# Changing a nanobody against ribosomal protein bL21

The target was bL21, a protein of the large ribosomal subunit from Dictyoglomus turgidum. The site lay mostly on beta strands and nearby loops, a surface mixing nonpolar, polar and charged side chains.

Target sequence: MFVVVETGGKQYKVSVGSMVNVEKLKANVGDEVVLDKVLLVGKEDEVIIGQPYVEGAKVIAKVVRQDKYPKVIVFKFKRKKHYRRKYGHRQPYTQLSIKEIVLPH

Starting nanobody (VHH): ELQLVESGGGLVQAGGSLTVSCAASGRTSGIDMMGWSRQAPGKERELVAVILSSGSTKYADTVKGRFTISRDNAKNTLYLQMNSLKPEDTAMYYCAALFGGRFASSYWGQGTQVTVSG

Backbone model:
Amino acid sequence: MFVVVETGGKQYKVSVGSMVNVEKLKANVGDEVVLDKVLLVGKEDEVIIGQPYVEGAKVIAKVVRQDKYPKVIVFKFKRKKHYRRKYGHRQPYTQLSIKEIVLPH
Amino acid sequence: ELQLVESGGGLVQAGGSLTVSCAASGRTSGIDMMGWSRQAPGKERELVAVILSSGSTKYADTVKGRFTISRDNAKNTLYLQMNSLKPEDTAMYYCAALFGGRFASSYWGQGTQVTVSG
């Protein structure tokens, strides 16, 4: 059994026991979070597509880590005075461990 | 890294047909599922059609019988054939590739606009 769940404008195919890095959530490591935007449920040979969500479906996950991806170099240019600007940027993420998938009856 | 580029969108009259394409490049092995989503102005993004690695296809009820998803593995291209188009089908159409298993990840294209007039 798997689901496709949406969080932070992105979608993830997950099962119980999956790990996933999502857009940063406001939560502490060890917290449980609920993802209730379930777009699709796959069960054996059966797939249910939500319209847009599968009502009553949710994913219960535990926050395992709050961190940032490796640094990337971001360039910004301003045309005035030949100005060039260079920044290091590390995208934040929340790592979740999928603990339970709750389906409607 | 996997990149997805949609094309083939445009303006079409109600009742007409259109095919949108999604070219995949880079690392294409290990994809568990591909699909099309759409987002109309002011609405939530919704899944339209999916194709599993097995070749099995599934459709949202709103498009069932009118839309067909297919994949050409030799060209690494996903297609959505849309027939009997309605004004309600007007949306930005996004291609997605989803990797499952122990460490889940997803990739999305930039979308292609489909506008149905009439």

All structures and changes in binding described here were predicted, and none was measured. Each step was compared with the template, the best design up to that point. Numbering runs sequentially along each chain, without an antibody scheme, and all changes were made in the binder.

At the start, the binder's CDR3 loop ran along target Met19, Val20 and Asn21, and also reached target Val4, Gln11 and Lys13. Asp32 in CDR1 formed a salt bridge with that lysine, while framework Leu47 and CDR2 Val50 rested against target Leu40.

## Step 1: Arg102 to Tyr, Phe103 to Asn

This pair of CDR3 changes ranked about level with the template and was not kept. Tyr102 lay against target Met19 and Gln95, hydrogen bonding to the latter. Asn103 traded the phenyl ring's packing against target Met19 and Asn21 for a hydrogen bond to Asn21. However, binder positions 102 and 104 lost their backbone bonds to target Met19, so gains and losses may have cancelled.

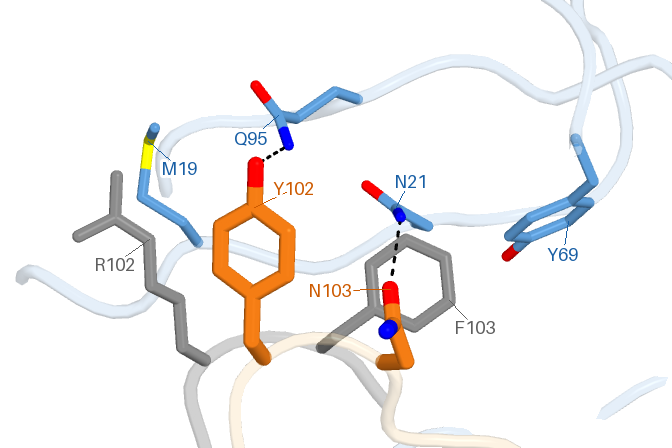
Arg102 to Tyr and Phe103 to Asn, with the old binder laid onto the new pose, old side chains gray, new ones orange, and target Met19, Asn21, Tyr69 and Gln95 blue. Throughout, dashed lines are the polar contacts of just the one model drawn; a bond that most other predictions lack is treated as absent in the text.

## Step 2: Arg102 to His

Predicted affinity rose with histidine at 102, and this design became the template. Both residues made the same backbone hydrogen bond with target Met19, so the contacts did not explain the gain. Histidine is shorter than arginine and usually uncharged, either of which may have mattered.

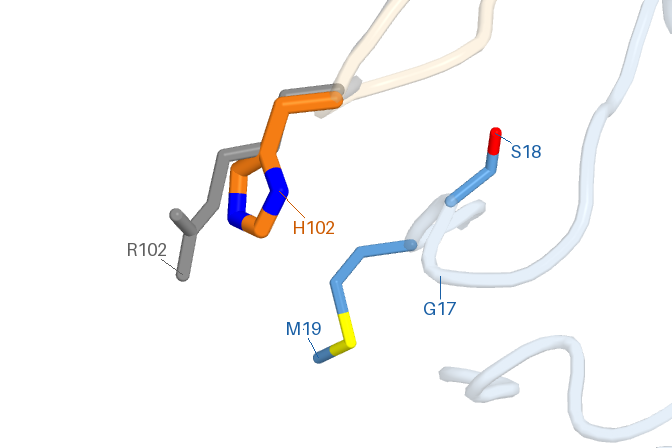
Arg102 to His beside target Gly17, Ser18 and Met19.

## Step 3: Phe103 to Tyr

Tyrosine at 103 ranked worse, and phenylalanine stayed. The old ring had touched target Met19 and Asn21, whereas the new one reached only Met19. The added hydroxyl found no hydrogen-bond partner on the target, a possible cost for a polar group at an interface.

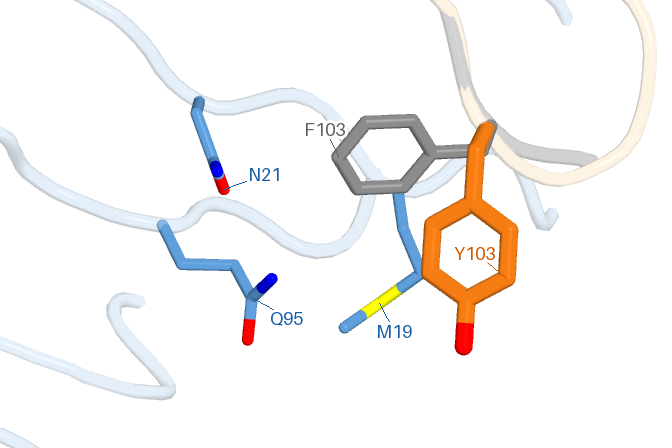
Phe103 to Tyr near target Met19, Asn21 and Gln95.

## Step 4: His102 to Leu

With leucine at 102, predicted binding was weaker, so the template kept histidine. The backbone bond to target Met19 survived, but binder Phe103 lost contact with target Asn21, as did binder Glu46 with target Pro52. The cost may therefore have been indirect.

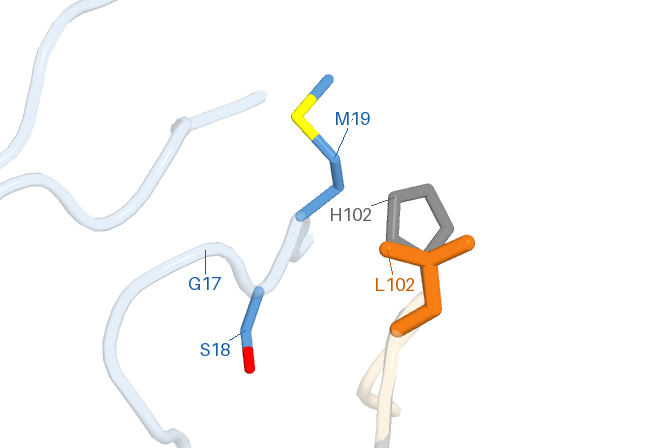
His102 to Leu beside target Gly17, Ser18 and Met19.

## Step 5: Lys58 to Tyr, Leu98 to Tyr, His102 to Leu

Together these changes were superior by the score, and all three entered the template. In CDR3, Tyr98 retained leucine's contacts with target Val4 and Lys13 and added packing and a hydrogen bond with target Gln11. Tyrosine can serve such a mixed patch by offering both a ring and a hydroxyl. In CDR2, Tyr58 lay against target Val47, as lysine had. Since Leu102 alone had been unfavorable, one or both tyrosines probably supplied the gain.

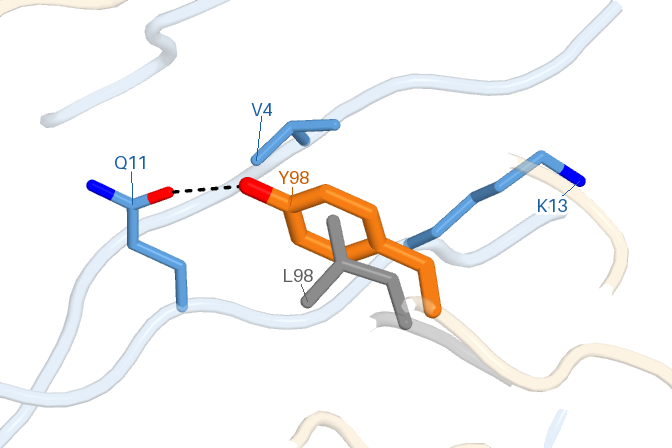
Leu98 to Tyr among target Val4, Gln11 and Lys13.

## Step 6: Phe103 to Tyr, Ser106 to Ala

The double change ranked better and was carried forward. Tyr103 spread across target Met19, Val20 and Asn21, where phenylalanine had met only Met19. Further along CDR3, Ser106 had hydrogen bonded to the backbone of target Gln11; Ala106 packed against that residue and bonded to it backbone to backbone. Binder positions 102 and 104 lost their backbone bonds to target Met19. Given step 3, either alanine helped or Tyr103 suited the newer template.

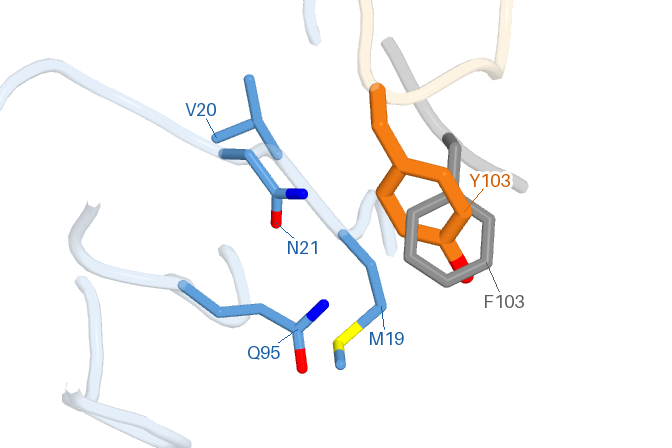
Phe103 to Tyr with target Met19, Val20, Asn21 and Gln95.

## Step 7: Leu52 to Phe, Tyr103 to Phe, Ala104 to Ser

Predicted affinity fell sharply with this trio, which was discarded. In CDR2, Leu52 had only grazed target Phe2, while Phe52 pressed against target Phe2 and Val47. Phe103 kept target Asn21 but left Met19 and Val20 for Tyr69, and position 104 stayed peripheral. Binder Ala106 lost its packing against target Gln11. The bulkier Phe52 may have shifted the binder, but its effect was not isolated.

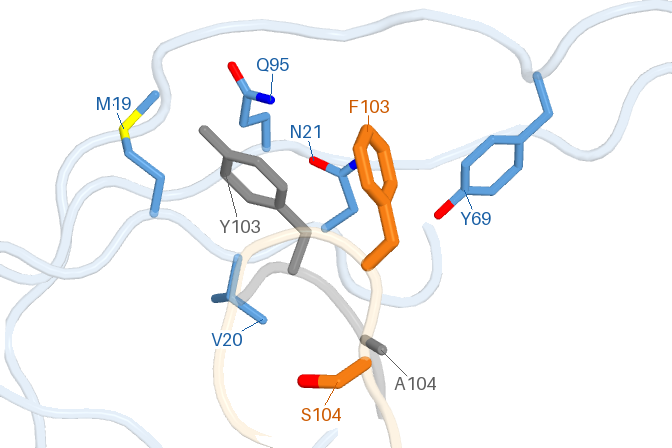
Tyr103 to Phe and Ala104 to Ser near target Met19, Val20, Asn21, Tyr69 and Gln95.

## Step 8: Ala104 to Ser

On its own, serine at 104 ranked slightly better and joined the template. Both residues merely brushed target Tyr12, leaving the small gain unexplained. The result suggested that serine by itself had not caused the drop in step 7.

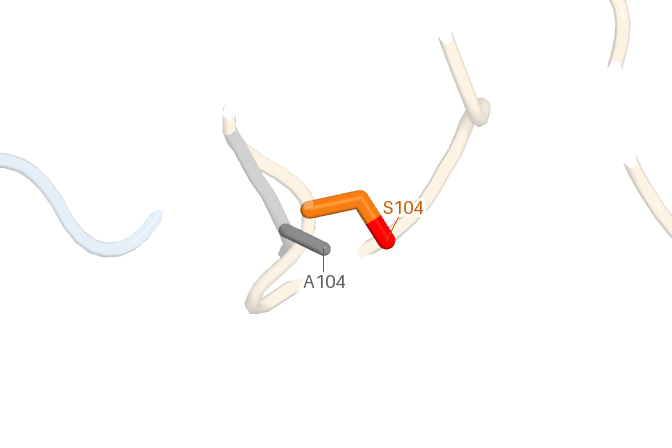
Ala104 to Ser, with no target residue close enough to be drawn.

## Step 9: Tyr58 to Lys, Tyr98 to Leu, Tyr103 to Phe

Restoring these three starting residues made predicted binding far weaker, and the tyrosines stayed. In the template, Tyr58 had bonded to the backbone of target Asp45 and covered target Glu46 and Val47; lysine kept only Val47. Leu98 still packed well but could not replace the hydrogen bond to target Gln11. Position 103 went from a faint contact with target Asn21 to packing against target Tyr69. The lost hydrogen bonds were a plausible cause, in keeping with step 5.

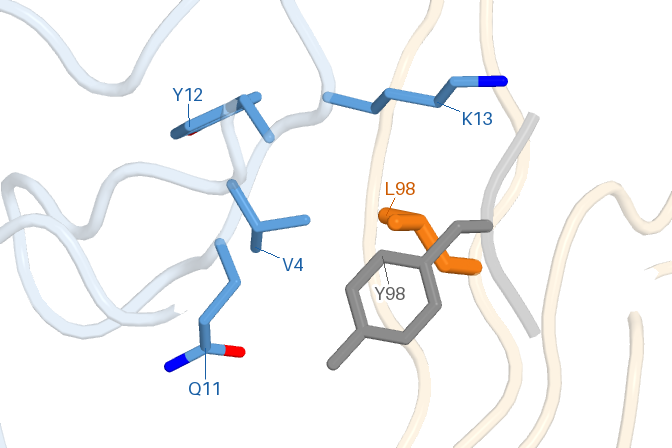
Tyr98 to Leu among target Val4, Gln11, Tyr12 and Lys13.

## Step 10: Gly101 to Leu

Leucine at 101 left predicted affinity essentially unchanged, and glycine remained. Neither residue at this CDR3 position held a consistent contact with the target, so the added nonpolar surface apparently had nothing to rest against.

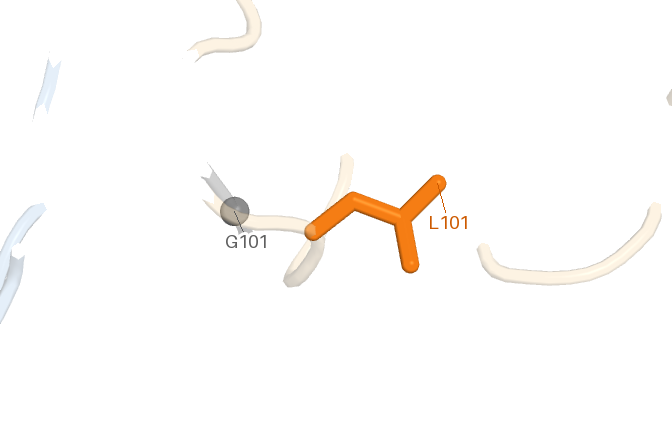
Gly101 to Leu, with no target residue near enough to be shown.

## Step 11: Tyr58 to Val, Tyr98 to Glu, Leu102 to Glu

This design was far inferior by the score and was dropped. Its placement on the target was too uncertain for new contacts to be read. The old residues had covered target Val47, Val4 and Met19, respectively. Removing two rings and bringing carboxylates toward nonpolar surface could have undone that packing, although no single change could be blamed.

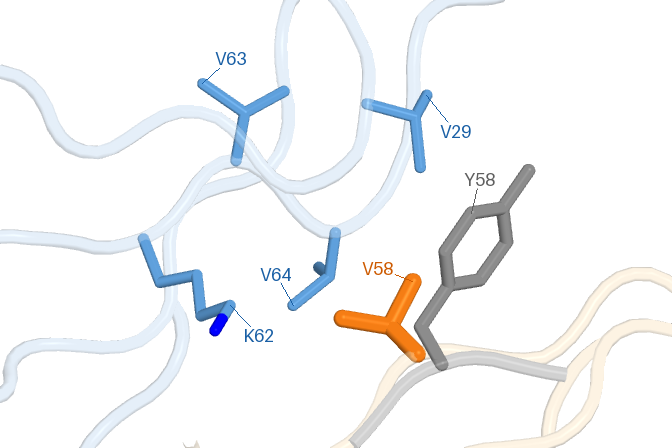
Tyr58 to Val, with the old binder laid onto the new pose, near target Val29, Lys62, Val63 and Val64.

## Step 12: Tyr98 to Ile, Ser105 to Glu

The pair ranked slightly worse, leaving the template as it was. Ile98 held on to target Val4 but lost target Lys13 and the bond to Gln11. In CDR3, Glu105 kept serine's contacts with target Lys10 and Tyr12 and added a salt bridge to Lys10. That bridge may have offset part of the loss, but Glu105 was never tried alone.

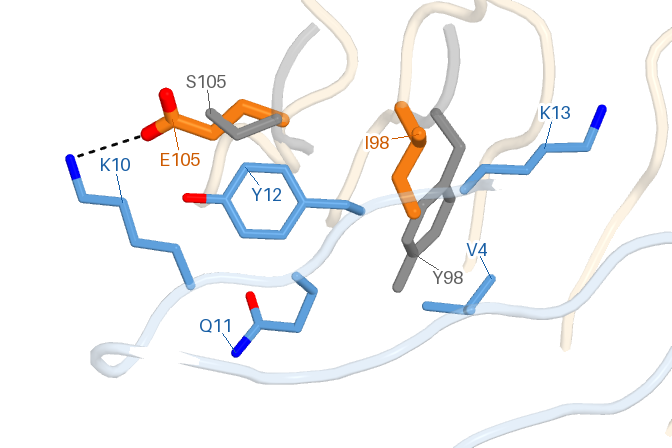
Ser105 to Glu and Tyr98 to Ile with target Val4, Lys10, Gln11, Tyr12 and Lys13.

## Step 13: Tyr98 to Trp

Predicted affinity fell with tryptophan, so Tyr98 was retained. The larger ring still met target Val4 and Lys13, but its hydrogen bond went to the backbone of target Gln11. Binder Asp32, Met33 and Leu47 lost packing against target Lys13, Leu40 and Leu39, respectively, suggesting that the extra bulk disturbed the surrounding fit.

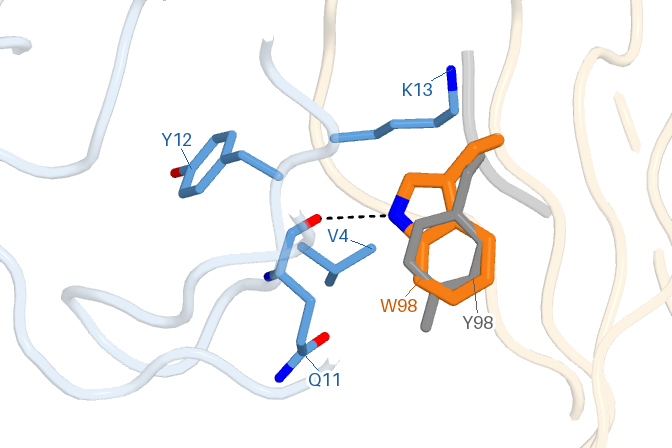
Tyr98 to Trp among target Val4, Gln11, Tyr12 and Lys13.

## Step 14: Asp32 to Glu

Lengthening this CDR1 acid gave stronger predicted binding, and Glu32 entered the template. Both acids lay against target Lys13 and formed a salt bridge with it. The extra methylene may have let that pair form with less strain. Elsewhere, binder Leu102 gained contact with target Val20, and binder Tyr103 with target Tyr69.

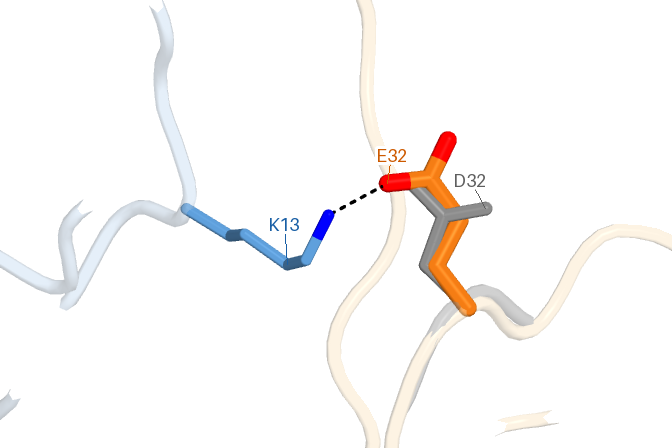
Asp32 to Glu beside target Lys13.

## Step 15: Leu102 to Arg

Arginine at 102 ranked about the same, and leucine stayed. Leu102 had contacted target Met19, Val20, Asn21 and Gln95, with a backbone bond to Asn21, whereas arginine only skimmed Met19 and Asn21. Binder Tyr103 picked up target Asn21, but the contacts did not fully explain why the loss cost so little.

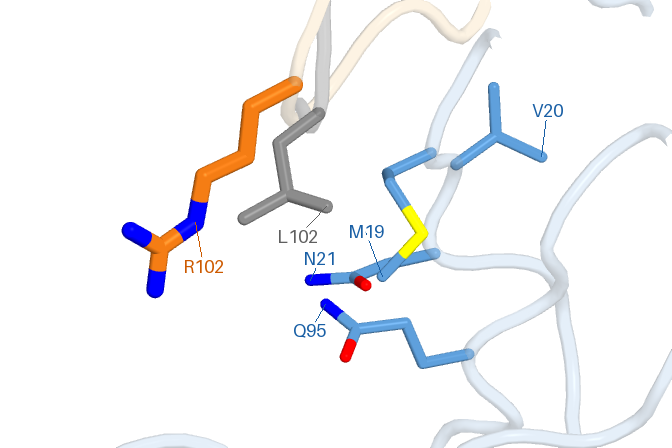
Leu102 to Arg near target Met19, Val20, Asn21 and Gln95.

## The resulting design

The best design came from step 14 and ranked far better than the start, with a confidently predicted interface. It carried Asp32 to Glu, Lys58 to Tyr, Leu98 to Tyr, Arg102 to Leu, Phe103 to Tyr, Ala104 to Ser and Ser106 to Ala.

Final sequence: ELQLVESGGGLVQAGGSLTVSCAASGRTSGIEMMGWSRQAPGKERELVAVILSSGSTYYADTVKGRFTISRDNAKNTLYLQMNSLKPEDTAMYYCAAYFGGLYSSAYWGQGTQVTVSG

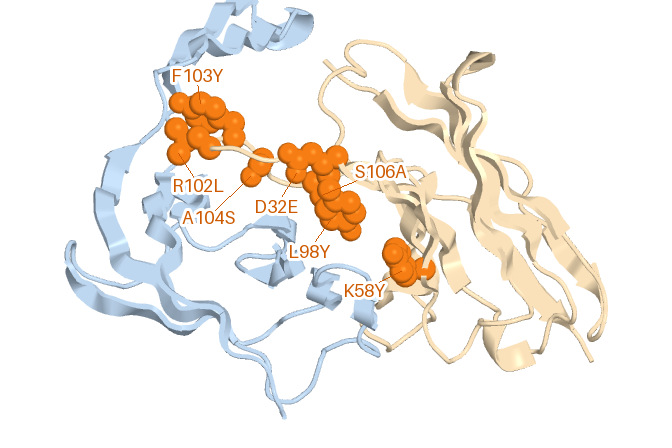
The whole final complex, with the target pale blue, the binder pale orange and side chains that differ from the start as orange spheres.

## What this target wants from a binder

The predictions favored tyrosine at binder position 98, covering target Val4 and Lys13 while hydrogen bonding to Gln11, and glutamate over aspartate at 32, paired with the same lysine. Tyrosine at 58 against target Glu46 and Val47, and a small alanine at 106 against target Gln11, were favored only as parts of combined changes. Nonpolar binder residues Met33, Leu47 and Val50 covered the patch around target Leu40, but were never varied.

Preferences in the middle of CDR3 were less sharp. Histidine led at 102 in the early templates, while leucine and arginine later tied. Tyrosine at 103 ranked worse alone but was kept in combination, serine at 104 helped slightly, and leucine at 101 added nothing.

The predictions argued against tryptophan at 98, and against combinations that put an aliphatic or acidic residue there, especially those also removing Tyr58. Phenylalanine at 52 remained suspect, having appeared only in a design that ranked far worse despite its new contacts.